Student: A phenylalanine near the end of the target, an RRM domain-containing protein from Agaricomycotina, sits among several side chains of this nanobody.
The target sequence: MSFTQPNATLYVHNLNDKVKKEELRTQLYALFTTYGRVVDIVAMKGPRMRGQAFLVFADLAGATAALRACEGIVFYDKPMVRRRLMEFR
The starting nanobody, numbered sequentially rather than by an antibody scheme: QVQLQESGGGLVQAGGSLRLSCAASGHNFIIFRVGWFRQAPGKEREFVGAINLITGKTSYADSVKDRFTISRDNAKNTVYLEMNNLKPEDTAVYYCAALAVDLDDDSDDTQIEYWGQGTQVTVSS

Modelled complex:
């Protein structure tokens, strides 16, 4: 029996790290809110955390819709890489 | 790669308290979930509780709700399980597990599950 299940958070990476974090947050929100309710966008501190963000959706349906709809999308001249995170159960 | 080490187990009287630690070490990973599991002799490993390291939200199995608390110290890369009002049925080997992404791997399937070696908790009646 698996101890994990899908969660409503997407991990996004390969983002353009020449875009200021505030602008990146604003534009990620604008893009992903079309697929579901975005509760938060989290960028972790540290030199290795550039070009990365966590998109927290209110529910799994929104996260799934966003994951499917954004396949292959180019965002600020870079192809966005994203995946749905798992959680323990 | 991530290594997890549990500590803080031991023998305690019923009604007592223990705090377990799960210390993480390794390079080039983001740990985004930590979970606590336990396994009593002859039983299957079961979920105890977890913390979402992105949001800070915690969740618990019904059997330990209101008695156990999960917290973290990001400076020490450590997650804690505070166990209060311990009962003999809490006797088990306790394991921490982590879900991590590899910062050096751009592949879509690099969410990796890591497990500690376990620490024994024995609650005497």
């Amino acid at each position: 029996m698996s101890f994990t299940q899908p969660n409503a958070t997407l991990y996004v990476h390969n983002l353009n790290d020449k875009v200021k974090k505030e602008e990146l947050r604003t534009q990620l929100y604008a893009l992903f809110t079309t697929y579901g309710r975005v509760v938060d966008i989290v960028a972790m501190k540290g030199p290795r955390m550039r070009g990365q963000a966590f998109l927290v959706f209110a529910d799994l349906a929104g996260a799934t819709a966003a994951l499917r709809a954004c396949e292959g999308i180019v965002f600020y001249d870079k192809p966005m890489v994203r995946r749905r995170l798992m959680e323990f159960r | 790669q991530v290594q997890l080490q549990e500590s803080g187990g031991g023998l305690v009287q019923a009604g007592g308290s223990l705090r377990l630690s799960c210390a993480a070490s390794g390079h080039n990973f983001i740990i985004f979930r930590v979970g606590w599991f336990r396994q009593a002799p002859g039983k299957e490993r079961e979920f105890v509780g977890a913390i979402n390291l992105i949001t800070g939200k915690t969740s618990y199995a019904d059997s330990v709700k209101d008695r156990f608390t999960i917290s973290r110290d990001n400076a020490k890369n450590t997650v804690y399980l505070e166990m209060n009002n311990l009962k003999p049925e809490d006797t088990a080997v306790y394991y921490c597990a982590a879900l991590a992404v590899d910062l050096d791997d751009d592949s879509d399937d690099t969410q990796i599950e890591y497990w500690g070696q376990g620490t024994q908790v024995t609650v005497s009646s």

Tutor: That is target F88, which meets the binder's framework, CDR1 and CDR3. All structures and binding changes here are computed, with nothing measured. Each round's substitutions are made in the template, the best binder so far, and compared with it.

Student: Take F29I. In CDR1, F29 has no steady contact with the target.

Tutor: Computed binding is essentially unchanged, and the template stays. Isoleucine makes no lasting contact either.

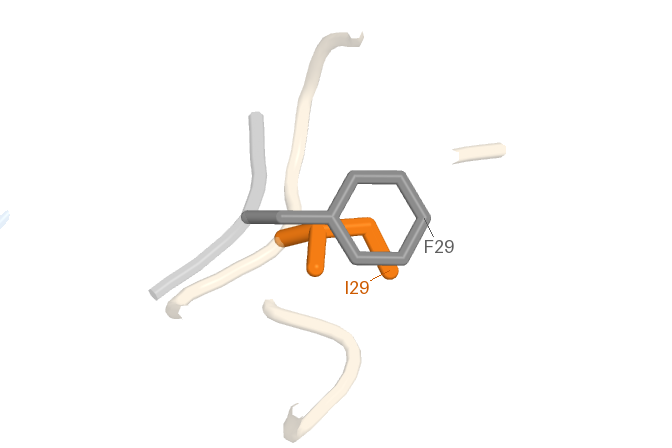
F29I, with no target residue near enough to draw; close-ups show old side chains gray, new ones orange and target residues blue. These views use one predicted model apiece and draw its polar contacts as dashes; the discussion ignores those that don't recur across predictions.

Student: And N28Y+V34Y in CDR1? N28 hydrogen-bonds to target R48, while V34 grazes F88.

Tutor: The variant ranks far lower, with no reliable placement on the target. The rings may be too bulky, but either could be responsible.

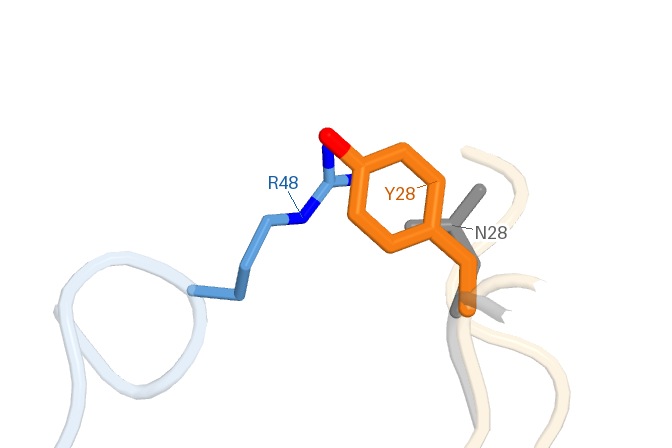
N28Y by target R48, overlaid on the template's pose.

Student: Q111E? This CDR3 glutamine lies against target R83 and L85 and hydrogen-bonds to the backbone of R84 and M86.

Tutor: Computed binding goes down sharply, and the pose is uncertain. Glutamate cannot donate hydrogen bonds as an amide does, which may matter in this arrangement of the loop.

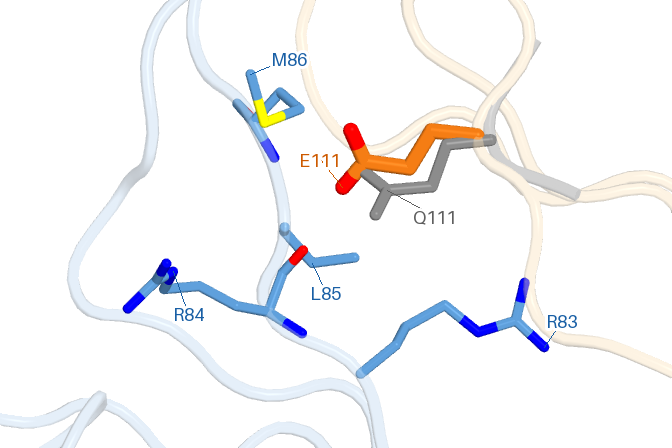
Q111E by target R83 to M86, overlaid on the template's pose.

Student: What about A97D, where a CDR3 alanine rests on target F88?

Tutor: It is expected to be a much weaker binder, without a dependable pose. Burying a charge against that ring is probably costly.

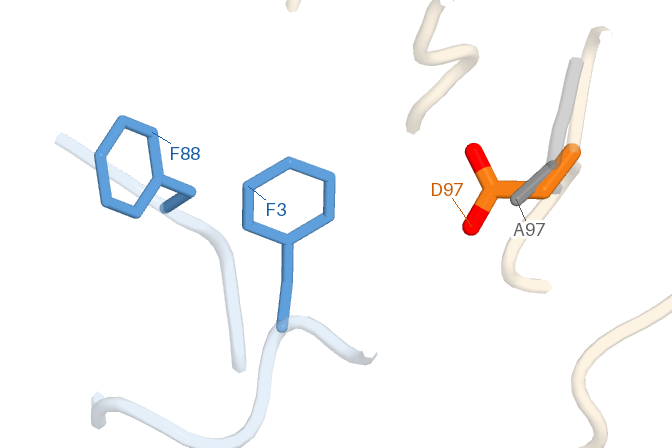
A97D with target F3 and F88.

Student: T110D+Q111M? In CDR3, T110 brushes target R83, and Q111 has those backbone bonds.

Tutor: This ranks lower, and its placement is unclear. Methionine cannot reproduce the amide's bonds, though the aspartate could also contribute.

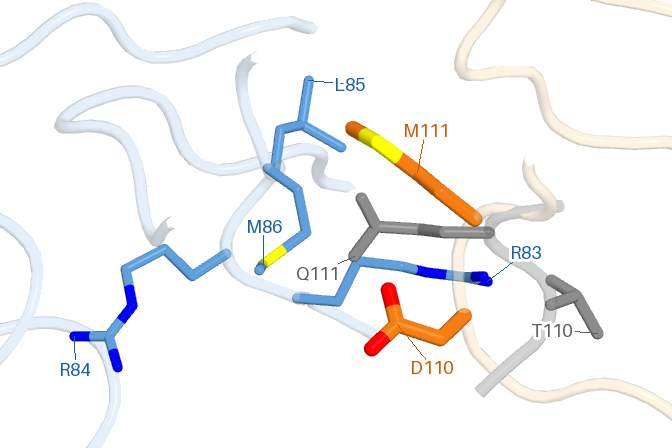
T110D+Q111M by target R83 to M86, overlaid on the template's pose.

Student: How does A97S do, at the alanine touching F88?

Tutor: Computed binding goes down, less than with aspartate. Serine still touches the ring, so both results suggest that this spot prefers a nonpolar group.

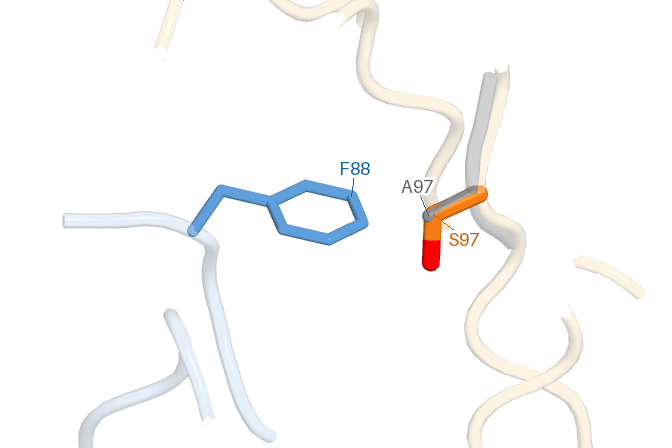
A97S with target F88.

Student: L99Y? That CDR3 leucine nestles among target T4, M86, E87 and F88.

Tutor: A weaker binder is expected, and no trustworthy pose emerges. Tyrosine may be too large for the space.

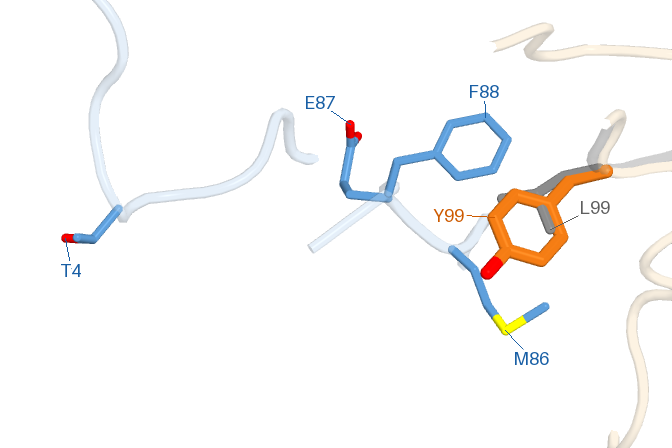
L99Y with target T4, M86, E87 and F88.

Student: F32Y+L103P? F32 in CDR1 leans on target L85, and L103 in CDR3 on M49.

Tutor: Computed binding goes up, and this becomes the template. Y32 keeps L85 and adds a hydrogen bond to the M86 backbone. The backbones of P103 and D105 bond to target H13, and that of T110 to R83. The binder gives up N28's bond to R48, I30's contact with F54 and T55's with V56. The new bonds plausibly outweigh these losses, but neither substitution can be credited alone.

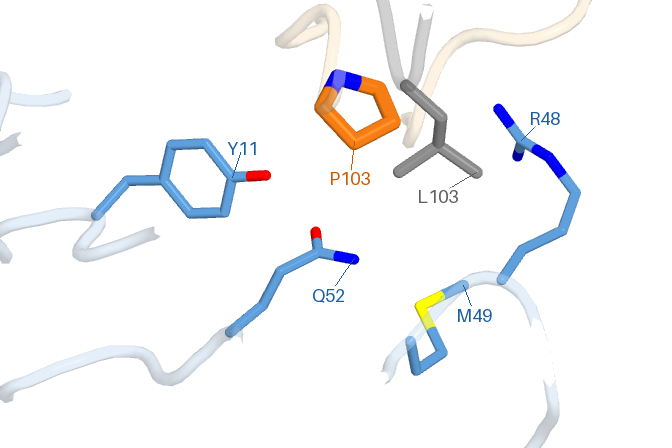
L103P with target Y11, R48, M49 and Q52.

Student: Then Y32P+P103L, at the residues bonding to target M86 and H13?

Tutor: It ranks far lower. P32 retains only the L85 contact, L103 lies against R48, and the H13 bonds disappear, although R33 now bonds to M86. Since leucine is the original residue at 103, proline at 32 is a suspect, perhaps distorting CDR1.

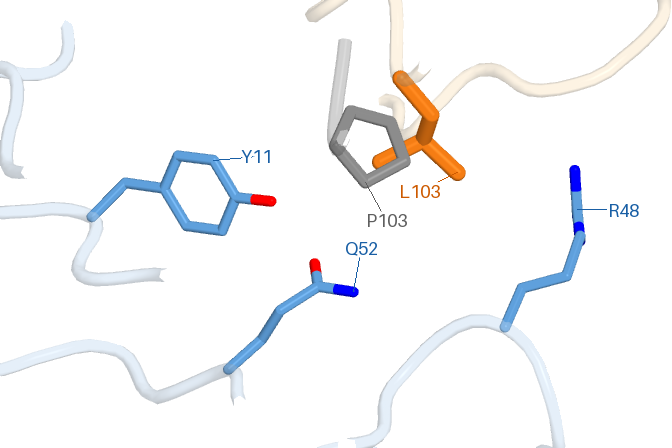
P103L with target Y11, R48 and Q52.

Student: Y32R+L99I? Y32 holds target L85 and M86, and L99 sits between T4 and F88.

Tutor: Computed binding goes down steeply, leaving no convincing pose. Arginine adds charge and isoleucine branches closer to the backbone; either might spoil the fit.

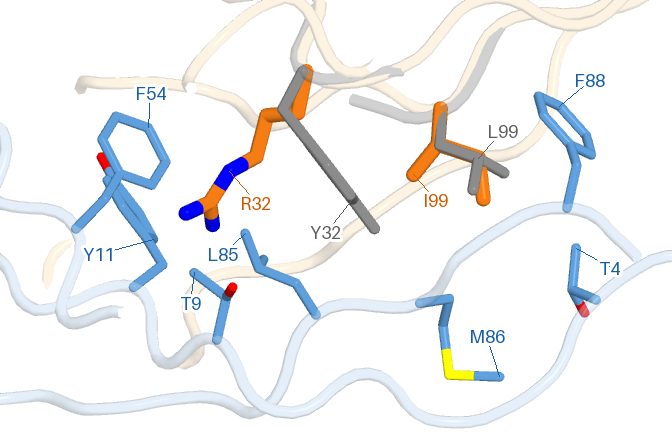
Y32R+L99I near target T4, L85, M86 and F88, overlaid on the template's pose.

Student: V34D+E113S? V34 only skims target F88, and E113 in CDR3 skims T4.

Tutor: The rank is about level, so the template stands. D34 remains marginal, S113 has no stable contact, and the backbone bonds from D105 and T110 lapse. Those bonds seem dispensable here.

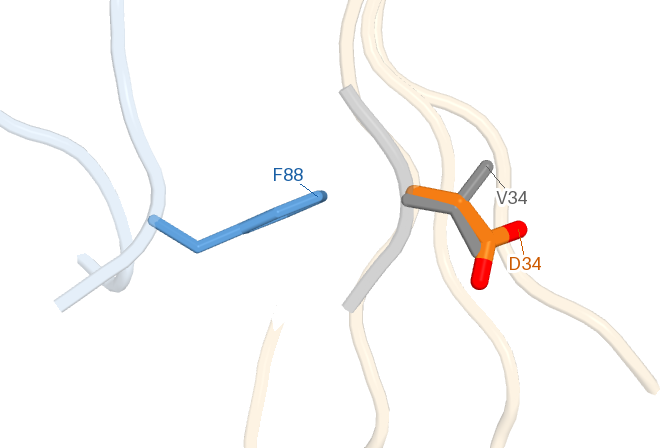
V34D with target F88.

Student: R33S? This CDR1 arginine hydrogen-bonds to target N7 and lies against F88.

Tutor: The variant is expected to be a stronger binder and takes over as template. Serine hardly reaches F88 and loses the N7 bond. Binder T55 regains V56, while A50 leaves F88. The contacts do not really explain the gain; perhaps a long, charged side chain is awkward here.

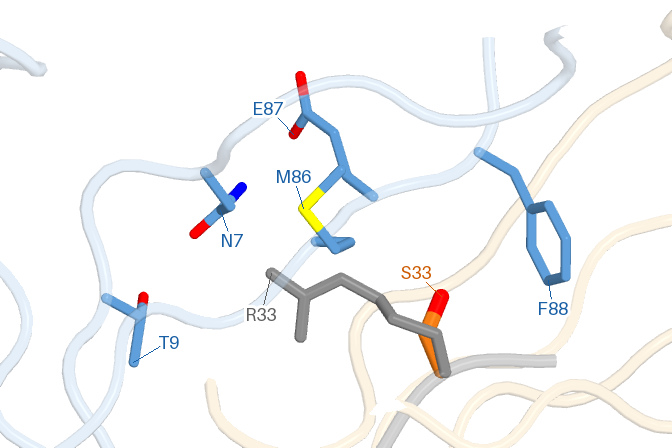
R33S with target N7, T9, M86, E87 and F88.

Student: S33T+L99S? S33 is at the fringe of F88, while L99 contacts T4, M86, E87 and F88.

Tutor: That pair ranks lower. T33 settles on F88 and Y32 on M86, but S99 only grazes T4 and F88. Losing leucine's hydrophobic bulk is the likely cost.

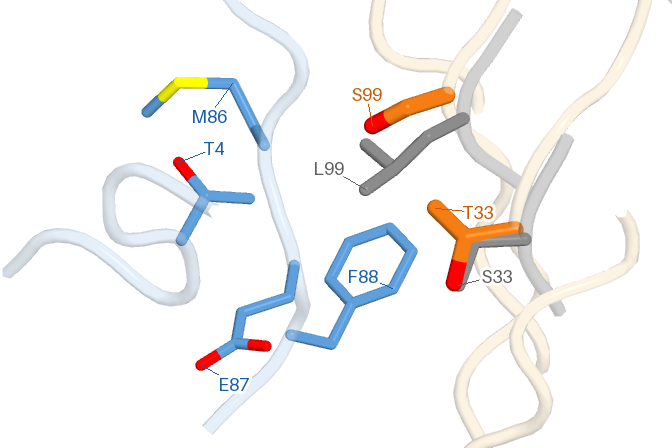
S33T+L99S with target T4, M86, E87 and F88.

Student: F29I+E113V? F29 still lacks steady contact, and E113 lightly touches target T4 and F88.

Tutor: Computed binding goes up, and both substitutions enter the template. V113 presses on F88, A50 returns to that ring, and I29 makes no steady contact. F29I was neutral earlier, so the nonpolar valine is the likelier cause, though it is not tested alone.

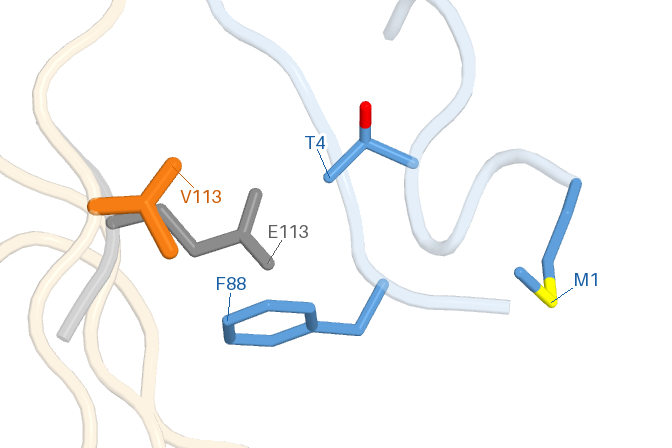
E113V with target M1, T4 and F88.

Student: Y32R+S107E? Y32 still engages target L85 and M86, and the backbone of S107 in CDR3 bonds to R83.

Tutor: This is expected to be a far weaker binder. R32 keeps tyrosine's contacts, and Q111 gains bonds to the R84 and M86 backbone. However, E107 loses the R83 bond, A50 leaves F88 and L99 leaves M86. Arginine may sit poorly beside hydrophobic L85, but the blame cannot be separated.

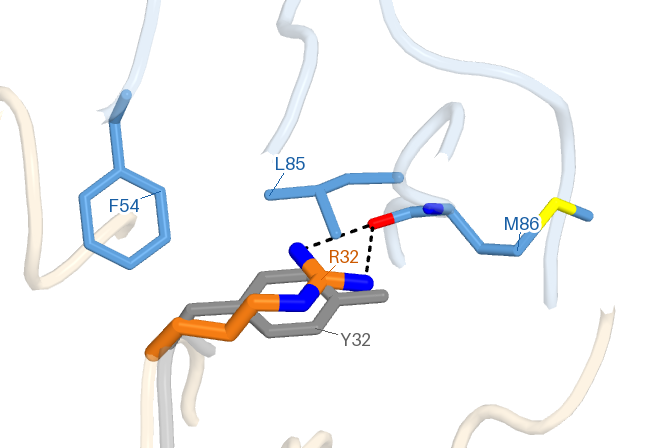
Y32R with target F54, L85 and M86.

Student: D106E+Q111E? D106 in CDR3 brushes target H13, V81 and R83. Q111 now bonds to T4 and rests on M86.

Tutor: Computed binding holds about steady, and the template is kept. E106 just reaches V81, while E111 preserves both of glutamine's contacts. Unlike the backbone partners in round three, threonine's hydroxyl may suit either side chain.

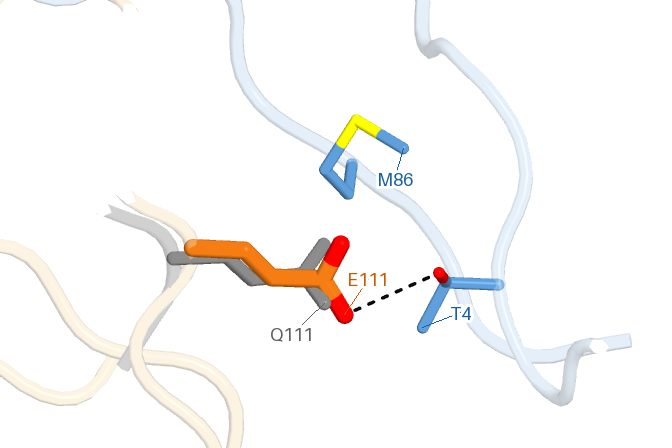
Q111E with target T4 and M86.

Student: And T110V+Q111E, with T110 skirting R83 and Q111 on T4 and M86?

Tutor: Again the rank scarcely moves. V110 stays peripheral and E111 keeps the T4 bond, suggesting that glutamate's effect depends on how the loop sits.

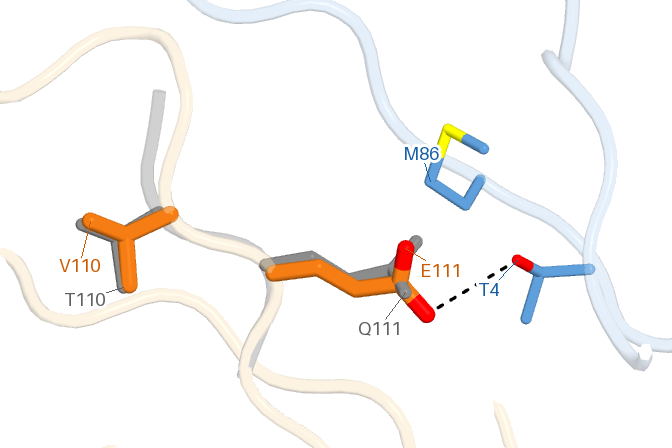
T110V+Q111E with target T4 and M86.

Student: Which design is best overall?

Tutor: The round fourteen template, carrying F29I+F32Y+R33S+L103P+E113V. It ranks far higher than the start, with a confidently predicted interface.
Its sequence: QVQLQESGGGLVQAGGSLRLSCAASGHNIIIYSVGWFRQAPGKEREFVGAINLITGKTSYADSVKDRFTISRDNAKNTVYLEMNNLKPEDTAVYYCAALAVDPDDDSDDTQIVYWGQGTQVTVSS

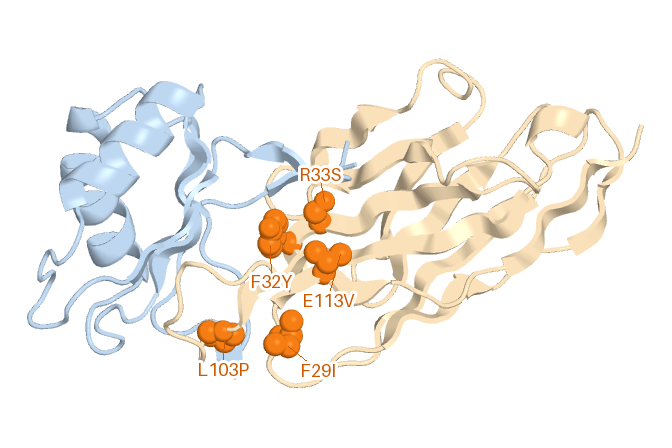
The final complex, with the target pale blue, the binder pale orange and side chains differing from the start as orange spheres.

Student: So what does this target want from a binder?

Tutor: The predictions favor a nonpolar surround for target F88, supplied by binder F37, F47, A50, A97, L99 and V113. Alanine suits 97, leucine suits 99, and a small serine beats arginine at 33. They also favor tyrosine at 32, covering L85 and bonding to M86, together with proline at 103. In the final model, the backbones of D105 and S107 hold target R83, and position 111 bonds to T4 as glutamine or glutamate. Binder F37, R45 and W115 cover F3, while I30, I54, T55 and V101 meet the hydrophobic patch of Y11, V42, M44, M49, F54 and V56, though these contacts go untested. The predictions argue against polar residues at 97 and reshaping 99 and, from paired substitutions only, against proline or arginine at 32.